A pair of helical surfaces can be difficult to bind when their exposed hydrocarbon side chains lie among acids and bases: a partner must cover the greasy patches without leaving nearby charges stranded from water. The mostly helical site considered here, on a HEPN domain-containing protein from a Saprospiraceae bacterium, poses this problem to a nanobody. All structures and binding effects described below are computed, and none has been measured in the laboratory.

Target sequence: MLTKQGHIDYWLKAGHESWDSAEFCYKGGRNVDALFFYCLAVEKYLKANFVLDNIQNLAPRIHELQAIYSQTEIQLEPELIDYLDNVNRWNLEGRYPDFKFSLHKLATADYMKNHLVKLNKLRICLLERL

Starting nanobody: EVQLVESGGGLVQPGGSLRLSCAASGSISGIDYKAWYRQAPGKGRELVAGIFDDGDTRYADSVKGRFTISRDNAKNTLYLQMNSLRPEDTAVYYCAFLDIPSSRPRPVRYWGQGTLVTVSS

This is the structural model for those sequences.
Amino acid sequence: MLTKQGHIDYWLKAGHESWDSAEFCYKGGRNVDALFFYCLAVEKYLKANFVLDNIQNLAPRIHELQAIYSQTEIQLEPELIDYLDNVNRWNLEGRYPDFKFSLHKLATADYMKNHLVKLNKLRICLLERL
Amino acid sequence: EVQLVESGGGLVQPGGSLRLSCAASGSISGIDYKAWYRQAPGKGRELVAGIFDDGDTRYADSVKGRFTISRDNAKNTLYLQMNSLRPEDTAVYYCAFLDIPSSRPRPVRYWGQGTLVTVSS
């Protein structure tokens, strides 16, 4: 039976694994796959914060980053709060499969470079309380 | 291992200024984020200001326009310039360095011992 800290550590480890998968995909030139895994990492880091900030240890079974964020005590700049919707769109595999083709065209080297700067800052903000 | 030592705290009148310093020693390569936190009596520890690897900064709303975080990478020192100080800024101020190792679930945070800032007439 996991303690509260054990639940937090589970989501942290899962987030790190998704982040490492994203970086592996990115280094291999698989930009769309990388963005998908970056989104999963952010979701898992948000769920770690949910467990930290709530009496319940069971994170919500949702994938809407804004909805998870709203149930945490994380303080983000408004620009990063809005950015969660951008990140969320990268995980459209189960809902908008045709978006993957559009994202493939959008995910140029410049797109990745600009978003990785924002993703790294977001990651730090999500982890600094844990 | 990173060791952090804060200095520059003290007693100051409202409207005054102080400059906090945080001297870092040890292996600081791989540090992802450097920040100042504070803890007022009866409250939790809160973020005051942070500086990212690329030099971008962030601030708590309560200190924007009054406080400035900066660093001197050659001296391994983090600074907090505090201007227009108010009684509600009274707190113990802590320097923190954040390392996010890939092999561990939790980020590793290095903390200083804290330096007291008291703002009172």
């Amino acid at each position: 039976m996991l303690t509260k800290q054990g639940h937090i550590d589970y989501w942290l480890k899962a987030g790190h694994e998704s982040w490492d998968s994203a970086e592996f995909c990115y280094k291999g030139g698989r930009n769309v796959d990388a963005l998908f895994f970056y989104c999963l990492a952010v979701e898992k880091y948000l769920k770690a914060n949910f467990v930290l900030d709530n009496i319940q240890n069971l994170a919500p079974r949702i994938h809407e980053l804004q909805a998870i964020y709203s149930q945490t005590e994380i303080q983000l700049e408004p620009e990063l709060i809005d950015y969660l919707d951008n990140v969320n769109r990268w995980n459209l595999e189960g809902r908008y499969p045709d978006f993957k083709f559009s994202l493939h065209k959008l995910a140029t080297a410049d797109y990745m470079k600009n978003h990785l700067v924002k993703l790294n800052k977001l990651r730090i903000c999500l982890l600094e309380r844990l | 291992e990173v060791q952090l030592v804060e200095s520059g705290g003290g007693l100051v009148q409202p409207g005054g200024s102080l400059r906090l310093s945080c001297a870092a020693s040890g292996s600081i390569s791989g540090i992802d984020y450097k920040a100042w936190y504070r803890q007022a009596p009866g409250k939790g520890r809160e973020l005051v200001a942070g500086i990212f690897d690329d030099g971008d900064t962030r601030y708590a709303d309560s200190v924007k326009g009054r406080f400035t975080i900066s660093r001197d990478n050659a001296k391994n020192t983090l600074y907090l310039q505090m201007n227009s100080l108010r009684p509600e800024d009274t707190a113990v101020y802590y320097c923190a360095f954040l390392d996010i190792p890939s092999s561990r679930p939790r980020p590793v945070r290095y903390w200083g011992q804290g330096t007291l800032v008291t703002v009172s007439s």

Residues are numbered sequentially along each chain, without an antibody numbering scheme. Each variant is made from and compared with the reference, the best design so far.

The first variant combines F52L, R106G and R109I, and the predicted verdict is a greatly impaired binder. In the reference, the nanobody's F52 in CDR2 rests against target K121, I124 and C125. In CDR3, R106 touches target Q5 and forms a salt bridge with D9, while R109 hydrogen-bonds to the target backbone at E128 and L130. The variant has no reliable modelled placement, and the loss cannot be assigned to any one substitution. The starting design remains the reference.

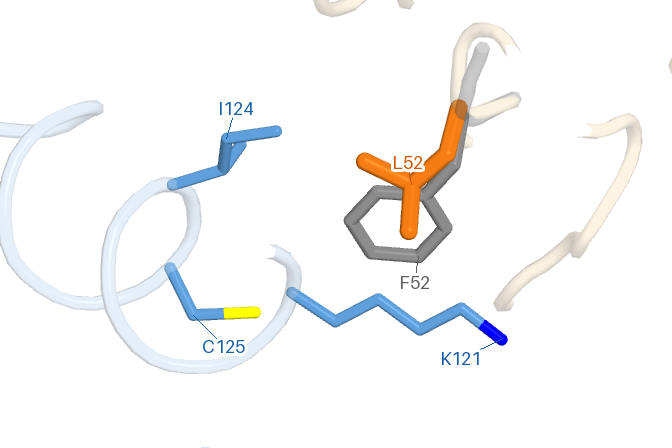
F52L, with the variant overlaid on the earlier pose, showing the old side chain in gray, the new one in orange and target K121, I124 and C125 in blue. The close-ups each come from a single predicted structure, whose polar contacts are dashed; the text follows the consensus of the predictions, so the two can differ.

The R58D variant is expected to bind far less tightly than the reference. R58, in CDR2, forms a salt bridge with target E128, lies against C125 and donates a hydrogen bond to the backbone of Q75. Aspartate is shorter and would present a negative charge to the glutamate, which plausibly explains why no dependable complex emerges. Arginine stays.

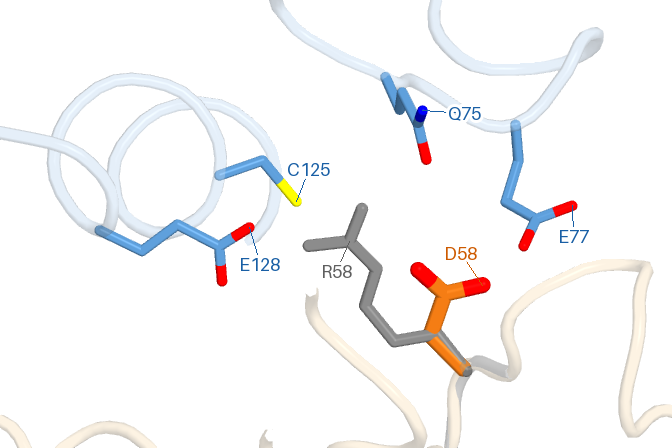
R58D overlaid on the earlier pose, with target Q75, E77, C125 and E128.

With Y33H, I100L and P105V, the nanobody is predicted to grip the target better. In CDR1, H33 keeps the tyrosine's contact with target I124 but gives up its hydrogen bond to E128. In CDR3, L100 covers target I124 and L127 as isoleucine does. V105 retains proline's contact with target D9 and its backbone hydrogen bond to H16, and also reaches L12.

That added hydrophobic contact may drive the gain, although the substitutions are not separated here. The improvement comes even as binder F52 leaves target C125, and binder R58 and R104 lose their hydrogen bonds to target Q75 and H16, respectively. All three substitutions enter the reference.

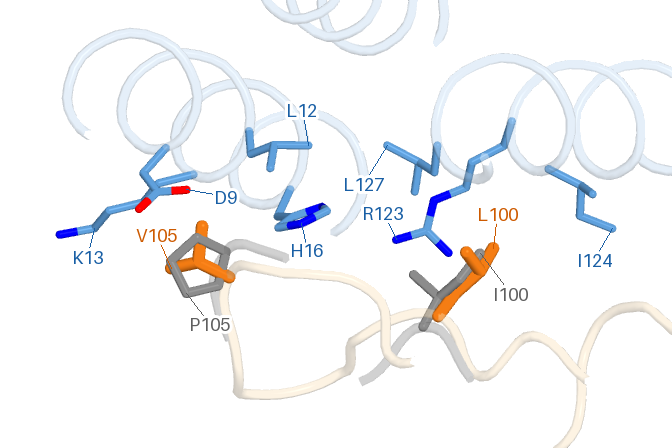
P105V and I100L, with target D9, L12, K13, H16, R123, I124 and L127.

Evaluating F52D, R58L and V105W together gives a large predicted loss. Aspartate replaces the ring that covers target K121 and I124, leucine cannot pair with target E128, and tryptophan brings much more bulk to the place where valine meets target D9 and L12. Any of these could be costly, and the variant's placement is too uncertain to distinguish them. None is kept.

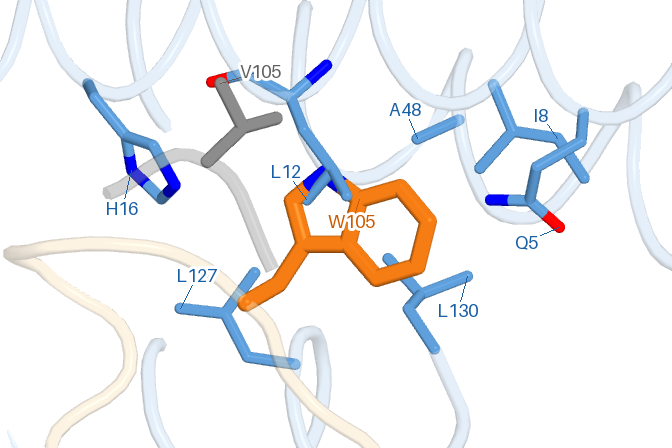
V105W overlaid on the earlier pose, with target Q5, I8, L12, H16, A48, L127 and L130.

If L98V is applied, predicted binding falls sharply. The CDR3 leucine lies against target E128, whereas valine makes no lasting contact. Farther along the loop, V105 loses its packing against target D9 and L12, and R106 against Q5. Both side chains are hydrophobic, so shape is the likely issue: the shorter, beta-branched valine may alter how the whole loop sits. L98 is retained.

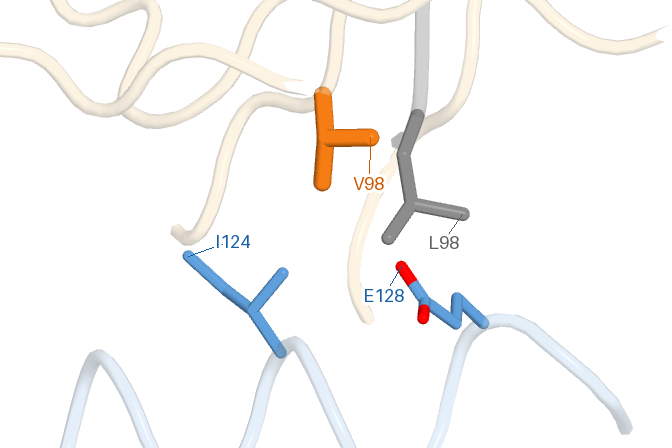
L98V, with target I124 and E128.

The modelled interaction between the target and the H33K variant suffers badly. The histidine ring rests on target I124, while the lysine variant finds no convincing binding arrangement. Tyrosine makes the same contact as histidine, suggesting that a flat ring suits this hydrophobic spot better than a flexible, charged chain. The reference keeps H33.

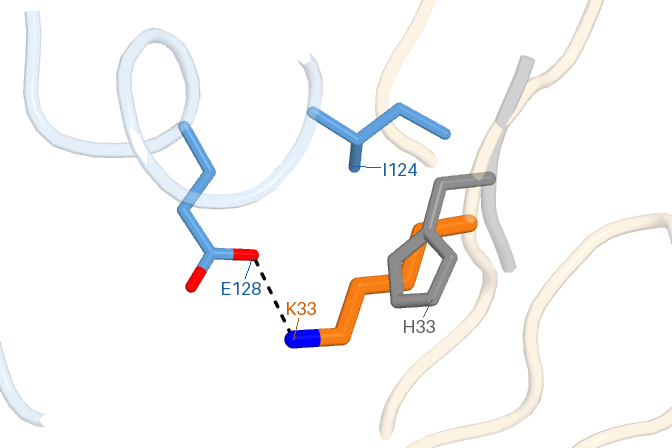
H33K, with target I124 and E128.

For S102K, the computed verdict is an improved binder. Neither serine nor lysine at this CDR3 position touches the target consistently, so direct contacts do not explain the gain. K102 is carried forward.

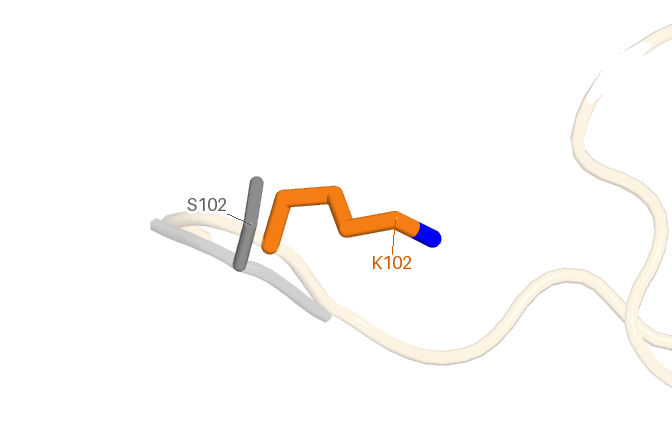
S102K, with no target residue near enough to be drawn.

A variant carrying D56G, P107L and R109L is expected to bind much more weakly than the reference. D56 in CDR2 forms a salt bridge with target K121, which glycine cannot supply. In CDR3, P107 sits against target L127 and L130, and R109 contacts E128 and hydrogen-bonds to its backbone. The variant cannot be placed with confidence, leaving the share of each substitution unresolved. All three are set aside.

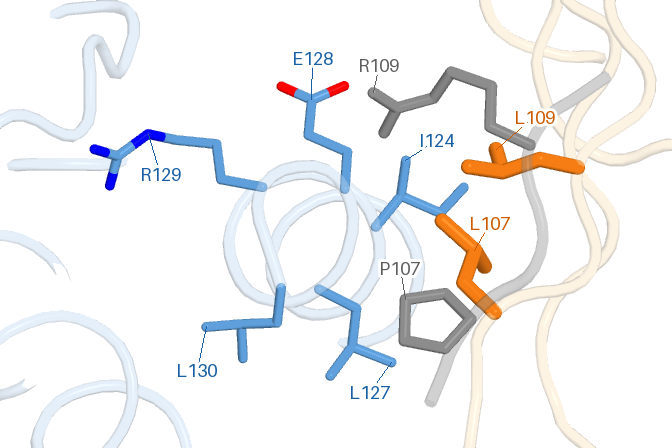
P107L and R109L, with target I124, L127, E128, R129 and L130.

With D54F, the nanobody's predicted grip is far worse. D54 joins D56 in pairing with target K121, so that CDR2 offers the lysine an acidic patch. Phenylalanine replaces part of that patch with a large nonpolar ring, and no reliable complex results. The lost charge pairing, the added bulk or both are probably responsible. D54 stays.

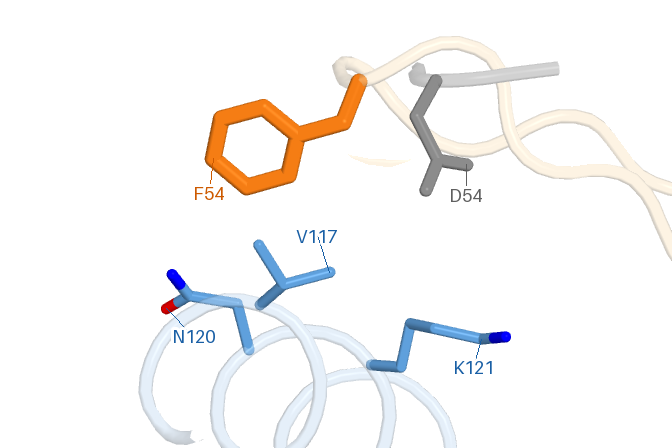
D54F, with target V117, N120 and K121.

For P107T, the calculation returns a neutral verdict. Proline's packing against target L127 and L130 gives way to a hydrogen bond from threonine to the L127 backbone. Elsewhere, binder P101 gains a backbone hydrogen bond to target R123 and binder V105 reaches target K13, while binder D32 loses touch with target I124. These exchanges appear to balance, and the reference keeps proline.

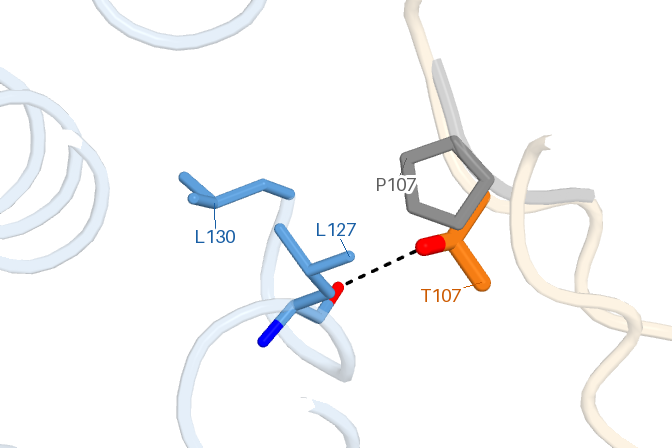
P107T, with target L127 and L130.

If R109L is applied alone, predicted binding goes up. Arginine lies against target E128 and hydrogen-bonds to its backbone, whereas leucine only grazes that residue, so the contacts offer no clear reason for the gain. The result does suggest that the earlier loss with D56G, P107L and R109L arises from one or both of the other substitutions, or from the combination. L109 joins the reference.

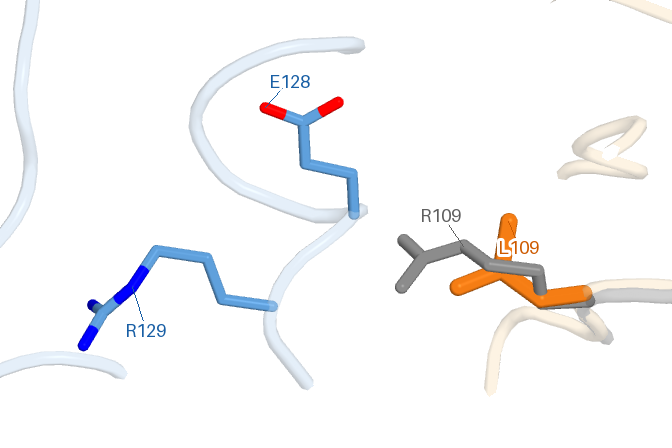
R109L, with target E128 and R129.

The computed interaction between the target and the I28T variant is essentially unaffected. This CDR1 position makes no persistent target contact with either side chain, which is consistent with its tolerance of a more polar residue. The reference is unchanged.

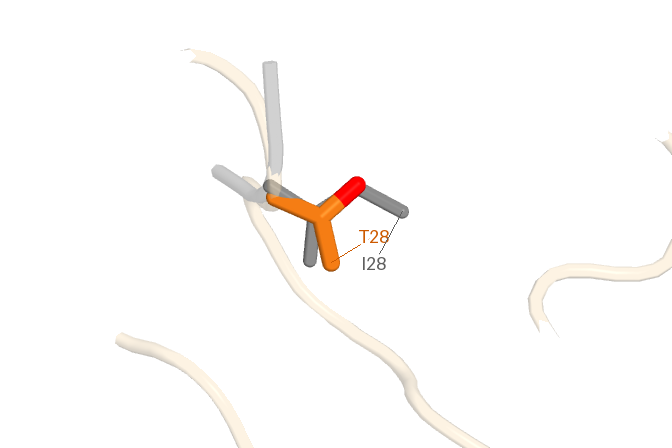
I28T, with no target residue close enough to appear.

For V105G, the predicted verdict is an impaired binder. Glycine preserves the backbone hydrogen bond to target H16 but has no side chain to lay against D9 and L12. Binder P101 and P107 also lose their contacts with target H16 and L130, perhaps because the loop is more flexible. New contacts from binder F52, R58 and Y59 to target C125, Q75 and E77, respectively, do not compensate. The comparison supports a role for the valine side chain itself, and V105 stays.

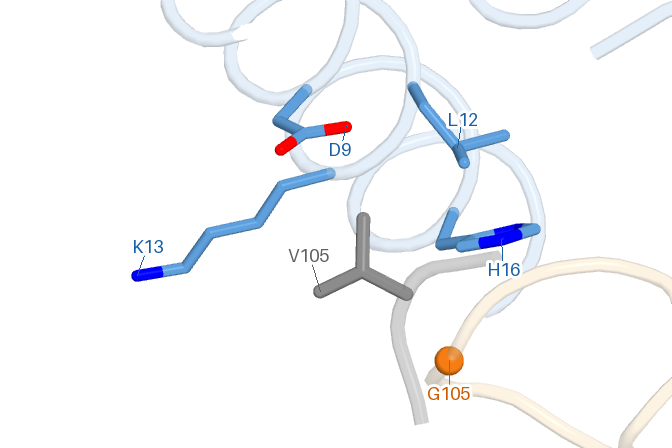
V105G, with target D9, L12, K13 and H16.

The R58L variant should, by prediction, bind far less tightly than the reference. The salt bridge to target E128 disappears, and the nanobody adopts a different orientation in which L58 meets target K113, L116 and V117. Since both an acidic and a hydrophobic replacement fare poorly, arginine's pairing with E128 probably helps hold the nanobody in register. R58 is retained.

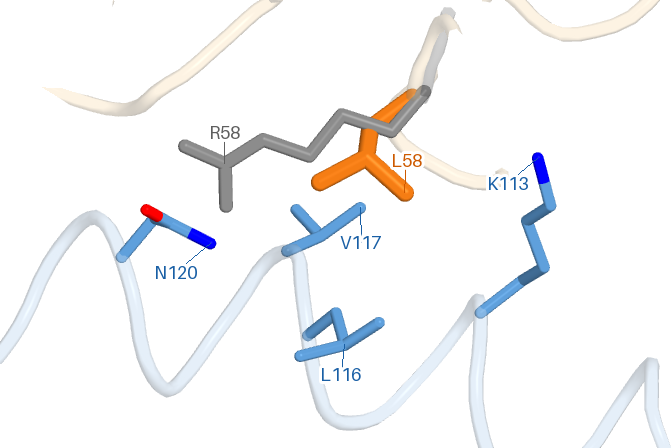
R58L, with the earlier binder overlaid on the new pose beside target K113, L116, V117 and N120.

With R104P, the modelled grip is much worse. Arginine and proline alike only brush target H16, but their CDR3 neighbors change: P101 loses contact with target H16, and V105 with D9 and L12, although L100 gains contact with target I124. Proline restricts the backbone and removes an amide hydrogen, which may reshape the loop. The substitution is not kept.

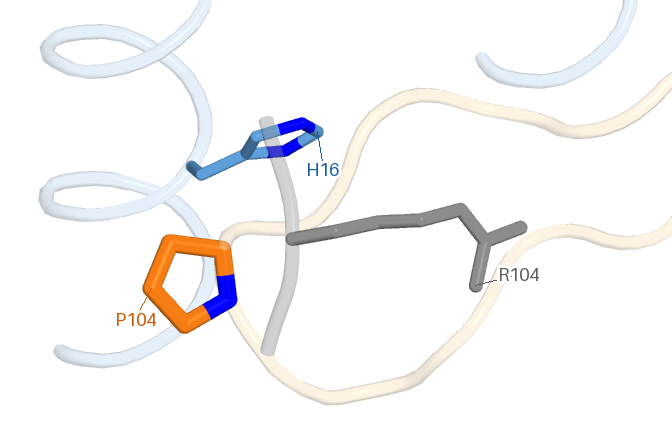
R104P, with target H16.

The best design overall carries Y33H, I100L, S102K, P105V and R109L. It is predicted to bind far better than the starting nanobody, and its interface is modelled with confidence.

Final sequence: EVQLVESGGGLVQPGGSLRLSCAASGSISGIDHKAWYRQAPGKGRELVAGIFDDGDTRYADSVKGRFTISRDNAKNTLYLQMNSLRPEDTAVYYCAFLDLPKSRVRPVLYWGQGTLVTVSS

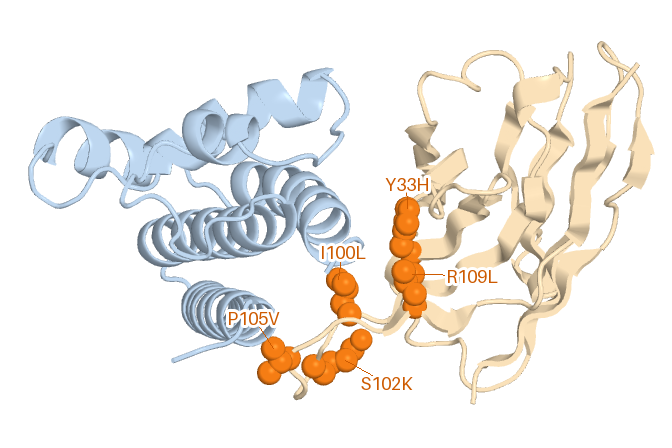
The final complex, with the target in pale blue, the nanobody in pale orange and side chains that differ from the start as orange spheres.

The predictions favor a binder that matches this target's charges while covering its hydrophobic patches. Acidic side chains at binder positions 54 and 56 meet target K121, and basic ones at 58, 106 and framework position 64 meet target E128, D9 and E77, respectively. Of these, D54 and R58 have the support of single substitutions. Rings at binder positions 33 and 52 cover target I124. CDR3 supplies leucine at 98 against target E128, leucine at 100 against R123 and L127, and a compact hydrophobic side chain at 105 against D9 and L12.

Binder position 107 accepts proline or threonine, and K102 and L109 are favored for reasons the contacts leave open. The predictions discourage removing the CDR2 charge pairs, placing lysine at 33, shortening the side chains at 98 or 105, and introducing proline at 104, where a residue with little contact of its own appears to influence how its neighbors meet the target.